The target is a DUF2384 domain-containing protein from Sphingomonas.

Target sequence: MAPATGKPMAGKRFSRFKPAMPREEAARQGVIAGAAWSVFQDRDAVMAFLNTHRDDLGGRPLDIAIASDDGLRTVRDVLATLPV

Starting binder sequence: QSISKKIKKALKKLIKQLKKQAKKLDEDSYEEVEAFEEEFEEALKGEDDAHELLGIAFQFMMQASPSFAKIFRKEFEVIFEFAKQ

Computed backbone of the complex, before any changes:
Amino acid sequence: MAPATGKPMAGKRFSRFKPAMPREEAARQGVIAGAAWSVFQDRDAVMAFLNTHRDDLGGRPLDIAIASDDGLRTVRDVLATLPV
Amino acid sequence: QSISKKIKKALKKLIKQLKKQAKKLDEDSYEEVEAFEEEFEEALKGEDDAHELLGIAFQFMMQASPSFAKIFRKEFEVIFEFAKQ
Repeated sequence: MAPATGKPMAGKRFSRFKPAMPREEAARQGVIAGAAWSVFQDRDAVMAFLNTHRDDLGGRPLDIAIASDDGLRTVRDVLATLPV
Repeated sequence: QSISKKIKKALKKLIKQLKKQAKKLDEDSYEEVEAFEEEFEEALKGEDDAHELLGIAFQFMMQASPSFAKIFRKEFEVIFEFAKQ
């Protein structure tokens, strides 16, 4: 049970840098982040792309890319079609 | 592997620069960044797969302020250039 008080615990109990996901999904996250970076070269643009729902993908690019190798390939293909 | 070592080195440099900025503000901000750094180093511990290290770098980028990311854009560029390989 997570603490409900307003007093923060020192050193927080869970690392915010270790994703709560399988190792393969974490690796795909790194791959798609790097691919998006190679297109946009801007942190805000990368975040906007990865987190904005697209009808052609049926979801957020980040979610689609991390879910499967096919999803990763599909999102990479979308990135390849974008104007640079 | 040389690529994963380079990614770790770049990430450690970025967190050191964040500490430097926090120290200019006040002691409470510096202490908060020290706790952040401890979590970050723990996340890197034992990780030697380049793709997973890029995932950690992504989490760091998401949690960095936009102004920090803009100031250190070249450092992030170096880290993510390895994904082109």

The structures and effects described here are computed by a structural model and have not been verified by measurement.

Could phenylalanine in place of the binder's Glu32, with lysine in place of Glu42, give a tighter hold on the target?

Prediction: No, the hold stays similar. Both glutamates sit on helix 2, and neither has a lasting contact to lose. The variant cannot be placed reliably, so any new contacts are unknown. The starting sequence remains the working design.

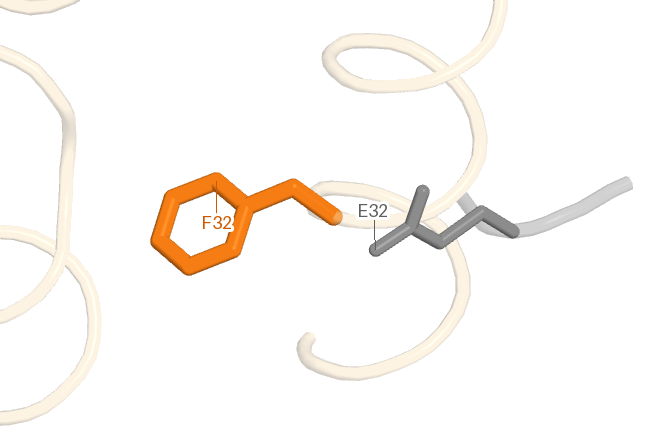
Phenylalanine in place of Glu32, overlaid on the earlier pose, with the old side chain gray, the new one orange, and no target residue (blue in these close-ups) near enough to draw. Only one of the repeated predictions is pictured each time, with dashes for its possible hydrogen bonds; some don't hold up in repeat predictions, and the text doesn't count them.

How would you rate valine in place of the binder's Glu39, histidine in place of Leu54 and glycine in place of Phe80?

Prediction: Harmful to binding, most likely. Glu39 forms a salt bridge with the target's Arg16 and lies against its Phe17. Leu54 covers the target's Gly30, and Phe80, on helix 4, rests on its Ala33, Gly34 and Trp37. The new pose is uncertain, but valine cannot pair with a charge and glycine has no side chain to pack, so either loss could matter. The design is set aside.

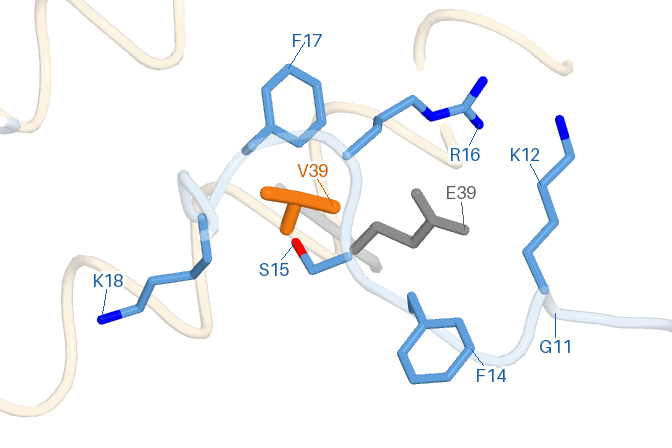
Valine in place of Glu39, overlaid on the earlier pose, near the target's Arg16, Phe17 and Lys18.

Relative to the working design, would leucine in place of the binder's Phe36 and valine in place of Glu77 raise or lower binding?

Prediction: Neither; binding likely stays about the same. Phe36 lies against the target's Arg16 and Phe17, and Glu77 against its Trp37. Leucine and valine could plausibly supply similar nonpolar contact, although no dependable pose shows this. Neither is kept.

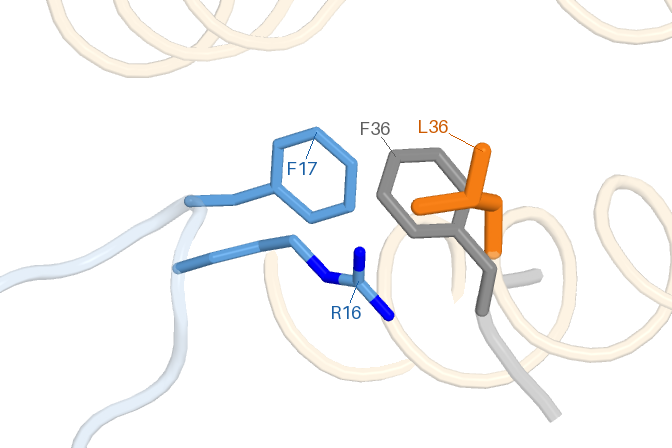
Leucine in place of Phe36, beside the target's Arg16 and Phe17.

What is the effect on binding of aspartate in place of the binder's Glu52 and leucine in place of Phe60?

Prediction: Negative. On helix 3, Glu52 touches the target's Ala27 and forms a salt bridge with its Arg23, while Phe60 meets its Phe17. The variant's position is unresolved, but aspartate has a shorter reach and leucine lacks an aromatic ring, so these conservative substitutions may weaken both contacts. The working design stands.

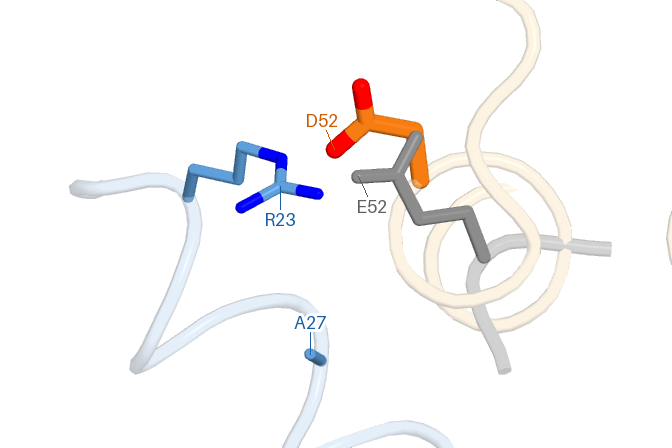
Aspartate in place of Glu52, with the target's Arg23 and Ala27.

Does a variant with serine in place of both the binder's His51 and Glu77 lose or gain affinity?

Prediction: It gains affinity. His51, on helix 3, touches the target's Ala27 and Val31, whereas serine reaches only Ala27. Ser77 merely grazes the target's Trp37, on which the glutamate rested. The binder's Phe58 and Ala69 also lose touch with the target's Leu62 and Arg43, respectively. These thinner contacts do not explain the gain. Both serines enter the working design.

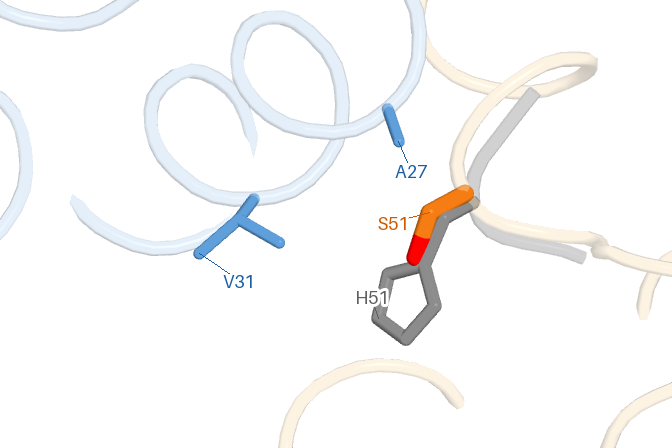
Serine in place of His51, facing the target's Ala27 and Val31.

Could glutamine in place of the binder's Ala35, tryptophan in place of Phe76 and serine in place of Phe80 tighten the hold?

Prediction: No, the hold is looser. Ala35 only brushes the target's Arg13, but both phenylalanines lie against its Trp37. No reliable pose emerges. Tryptophan may crowd that neighbor, and a small, polar serine would be a poor cover for the target's Ala33 and Gly34. None of the three is kept.

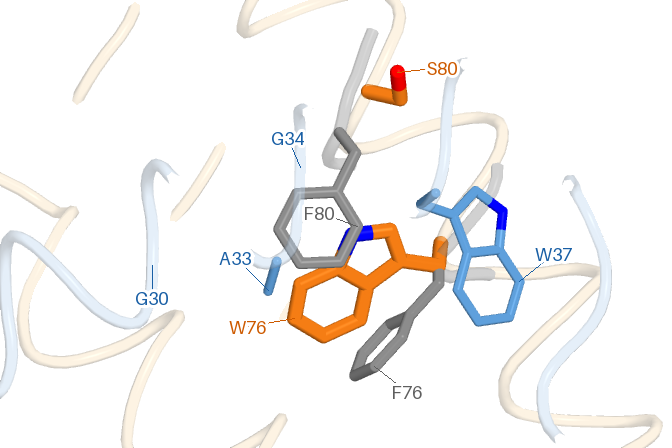
Tryptophan in place of Phe76 and serine in place of Phe80, overlaid on the earlier pose, by the target's Ala33, Gly34 and Trp37.

How would you rate aspartate in place of the binder's Glu47, histidine in place of Ser51 and valine in place of Phe80?

Prediction: Neutral for binding, most likely. In a binder loop, Asp47 forms a salt bridge with the target's Arg23, which Glu47 only skims in the working design. His51 recovers the contact with the target's Val31. Val80 keeps the target's Gly34 and Trp37 but trades Ala33 for Ser38, which the binder's Lys84 releases. Gains and losses may cancel, and the working design is unchanged.

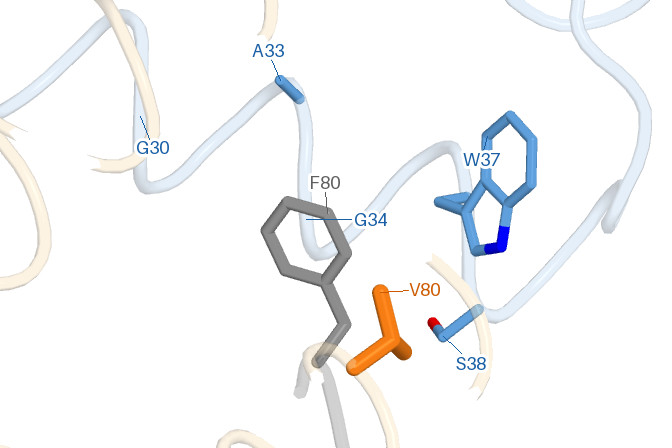
Valine in place of Phe80, along the target's Ala33, Gly34, Trp37 and Ser38.

Would alanine in place of the binder's Glu52 and valine in place of Gln59 raise or lower binding?

Prediction: Lower it, most likely. Glu52 leans on the target's Arg23, while alanine makes only faint contact there and with Ala26 and Ala27. Gln59 lightly touches the target's Lys18, Met21 and Gln29; valine is just as tentative against Phe17 and Gln29. Together with the earlier aspartate design, this hints that position 52 needs both length and negative charge, though neither substitution is tested alone. The design is dropped.

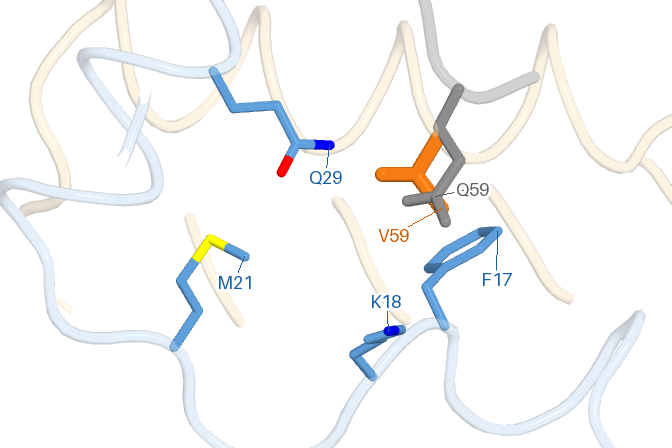
Valine in place of Gln59, among the target's Phe17, Lys18, Met21 and Gln29.

What is the effect on binding of alanine in place of the binder's Glu38, asparagine in place of Asp49 and valine in place of Ala64?

Prediction: Negative. Glu38 forms a salt bridge with the target's Arg16. The other two sit in loops, where Asp49 grazes the target's Ala27 and Ala64 has no persistent partner. With the new pose in doubt, removal of the charge pair is a plausible but unproven cause. Nothing is carried forward.

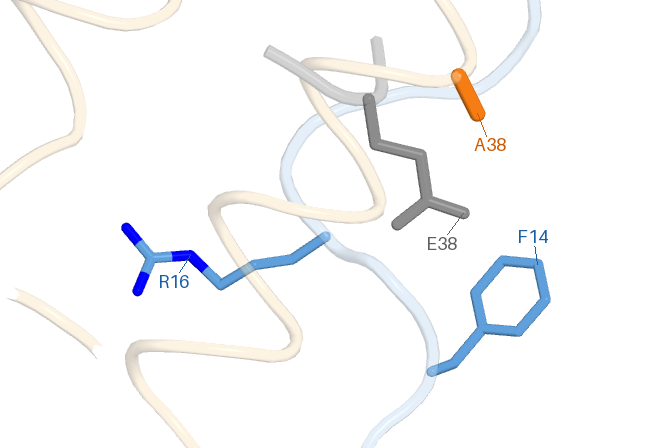
Alanine in place of Glu38, near the target's Phe14 and Arg16.

Does the binder lose or gain affinity with isoleucine in place of Phe58, aspartate in place of Gln63 and tryptophan in place of Phe80?

Prediction: It loses affinity. Phe58, on helix 3, nestles against the target's Gln29, Ala33, Val46 and Leu50, while Gln63 hardly reaches its Lys18. The variant has no trustworthy pose. Branched isoleucine may fill that largely nonpolar site less well than a flat ring, and tryptophan may be too bulky over the target's Gly34. The working design stays.

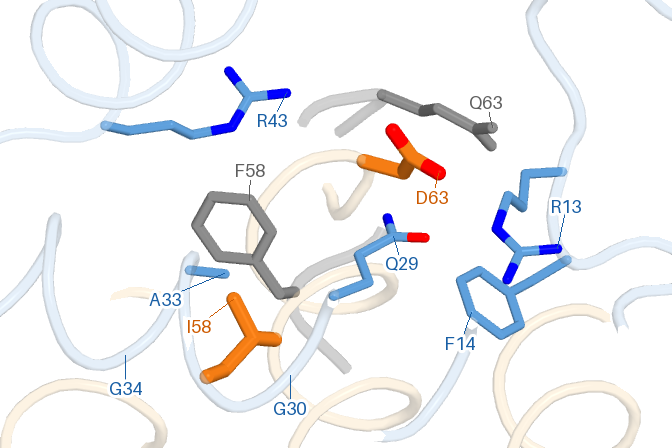
Isoleucine in place of Phe58 and aspartate in place of Gln63, with target residues including Arg13, Gln29, Ala33 and Arg43.

Could glutamine in place of the binder's Glu32, tyrosine in place of Phe58 and phenylalanine in place of Met61 give a tighter hold?

Prediction: No, a far looser hold. Glu32 has no stable partner, and Met61 lies along the target's Arg43. The new contacts cannot be established, but tyrosine could push a hydroxyl into the greasy site around position 58, and a rigid ring may fit worse than flexible methionine. The design is discarded.

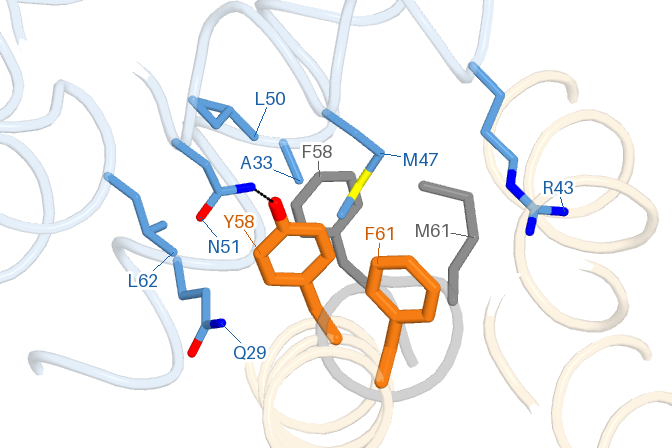
Tyrosine in place of Phe58 and phenylalanine in place of Met61, with the target's Ala33, Arg43, Met47 and Leu50.

How would you rate tyrosine in place of both the binder's Glu32 and Arg73?

Prediction: Harmful to binding, most likely. Glu32 makes no regular contact, and Arg73, on helix 4, only skims the target's Trp37. Little is visibly lost and the tyrosines cannot be placed with confidence, so the contacts leave this unexplained. Neither is adopted.

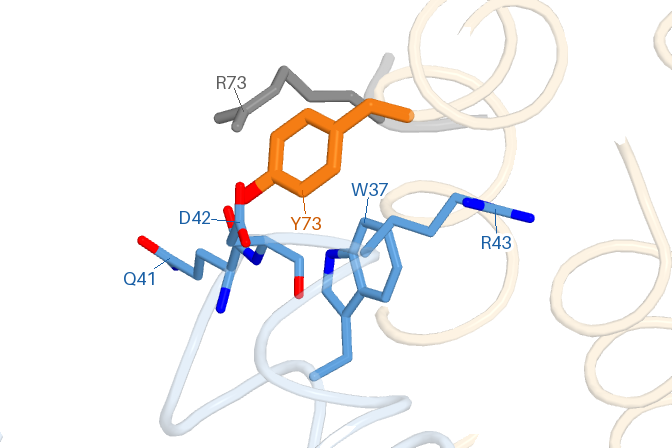
Tyrosine in place of Arg73, overlaid on the earlier pose, near the target's Trp37, Asp42 and Arg43.

Would glycine in place of the binder's Glu47, aspartate in place of Ser51 and glutamate in place of Arg73 raise or lower binding?

Prediction: Raise it greatly, most likely. Gly47 gives up a faint contact with the target's Arg23, and Asp51 reaches its Val31 as well as Ala27. Glu73 settles against the target's Asp42 and Arg43, hydrogen bonding to the Arg43 backbone. An acid may suit that positive neighbor better than arginine or tyrosine does, despite the like charge on Asp42.

The binder's unchanged Glu32 also now meets the target's Arg16 and Phe17, with a hydrogen bond to the Phe17 backbone. No single substitution can take the credit, and all three join the working design.

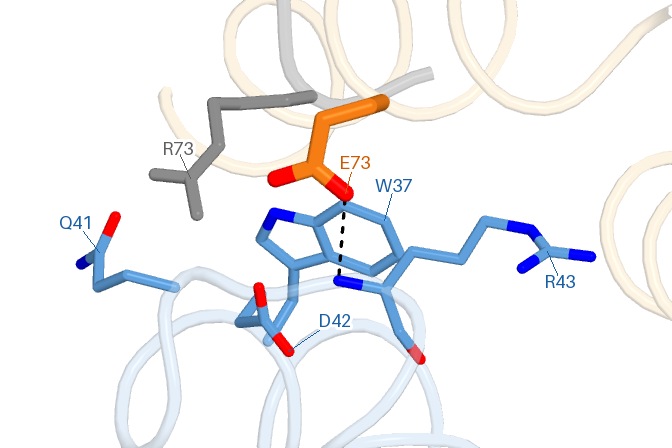
Glutamate in place of Arg73, beside the target's Trp37, Asp42 and Arg43.

What is the effect on binding of alanine in place of the binder's Asp48, glutamate in place of Met62 and valine in place of Phe80?

Prediction: Strongly negative. Ala48 grazes the target's Arg23, where aspartate had no firm contact. Met62 rests on the target's Met47 and Leu62; glutamate abandons them for a hydrogen bond to its Asn51, probably a poor exchange for nonpolar packing. Val80 again trades the target's Ala33 for Ser38, and the binder's Phe58 loses its contact with the target's Trp37. The design is not retained.

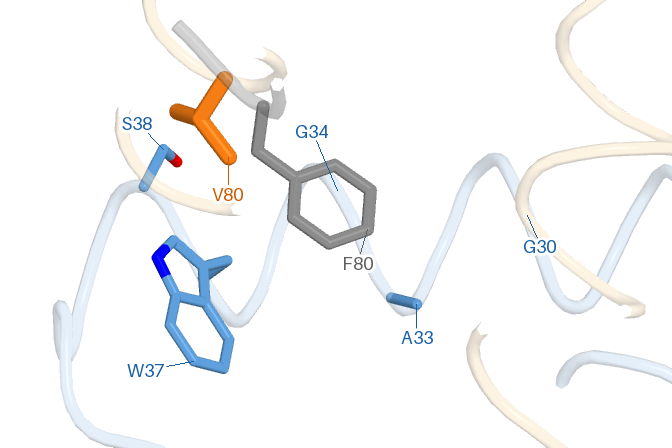
Valine in place of Phe80, opposite the target's Ala33, Gly34, Trp37 and Ser38.

Does the binder lose or gain affinity with lysine in place of Gln63, and valine in place of both Ala69 and Phe80?

Prediction: It loses a great deal of affinity. Gln63 now lies on the target's Phe17, whereas lysine only brushes its Ser15 and Lys18. Val69 touches the target's Arg43 as alanine does, and Val80 lets go of its Ala33. The binder shifts, gaining backbone hydrogen bonds to Arg43 but pulling its Glu32 off the target's Arg16 and Phe17, which may be the greater cost. The working design holds.

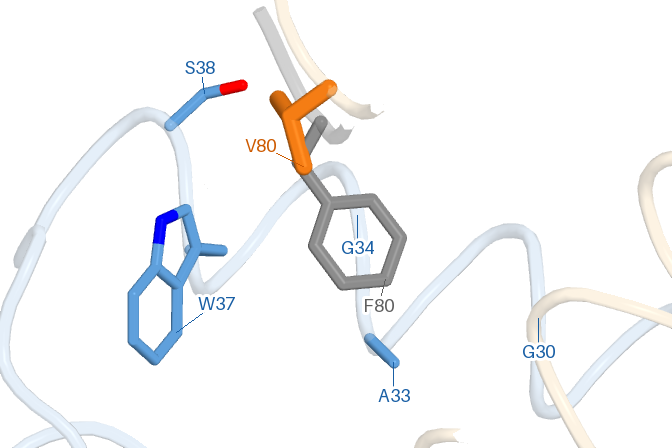
Valine in place of Phe80, with the target's Gly30, Ala33, Gly34 and Trp37.

Could isoleucine in place of the binder's Val78 and valine in place of Phe80 tighten the hold?

Prediction: No, it is much looser. Position 78 stays clear of the target with either side chain. Val80 touches the target's Trp37 and Ser38 but leaves Ala33 and Gly34, and the binder's Glu32 loses its hydrogen bond to the target's Phe17. Suspicion falls on Val80, although isoleucine could disturb the binder's own packing. Valine appears in an earlier neutral design, so any cost seems to depend on its surroundings. Neither substitution is kept.

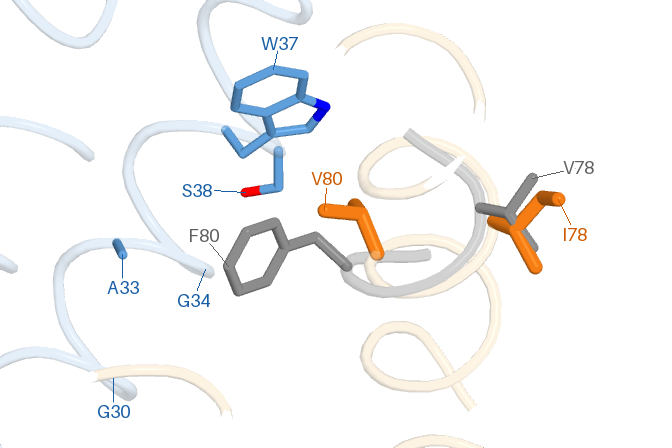
Valine in place of Phe80 and isoleucine in place of Val78, near the target's Ala33, Gly34, Trp37 and Ser38.

The best design overall carries Gly47, Asp51, Glu73 and Ser77, and is predicted to bind far better than the starting binder. In its confidently modelled interface, Ser77 hydrogen bonds to the target's Trp37.

Final binder sequence: QSISKKIKKALKKLIKQLKKQAKKLDEDSYEEVEAFEEEFEEALKGGDDADELLGIAFQFMMQASPSFAKIFEKEFSVIFEFAKQ

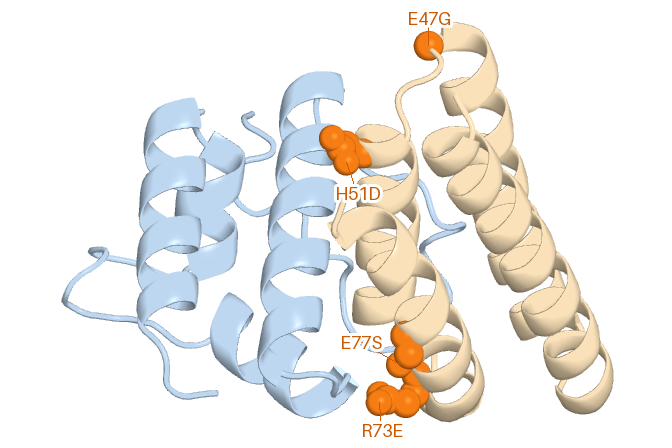
The final complex, with the target pale blue, the binder pale orange and the side chains that differ from the start as orange spheres.

The predictions favor a binder that covers the target's nonpolar helical face: phenylalanine at 58 against Ala33, Val46 and Leu50, phenylalanines at 76 and 80 around Trp37, and methionines at 61 and 62 against Met47. The target's loop residue Phe17 is enclosed by binder side chains including Phe36, Phe60 and Gln63. Around these patches, the predictions favor glutamates near the target's arginines, at binder positions 32 and 38 for Arg16, 52 for Arg23 and 73 for Arg43.

They weigh against resizing the rings at binder positions 58 and 80, putting a charge at 62, or trimming the acids at 38 and 52. Because the substitutions come in groups, each of these preferences remains an inference.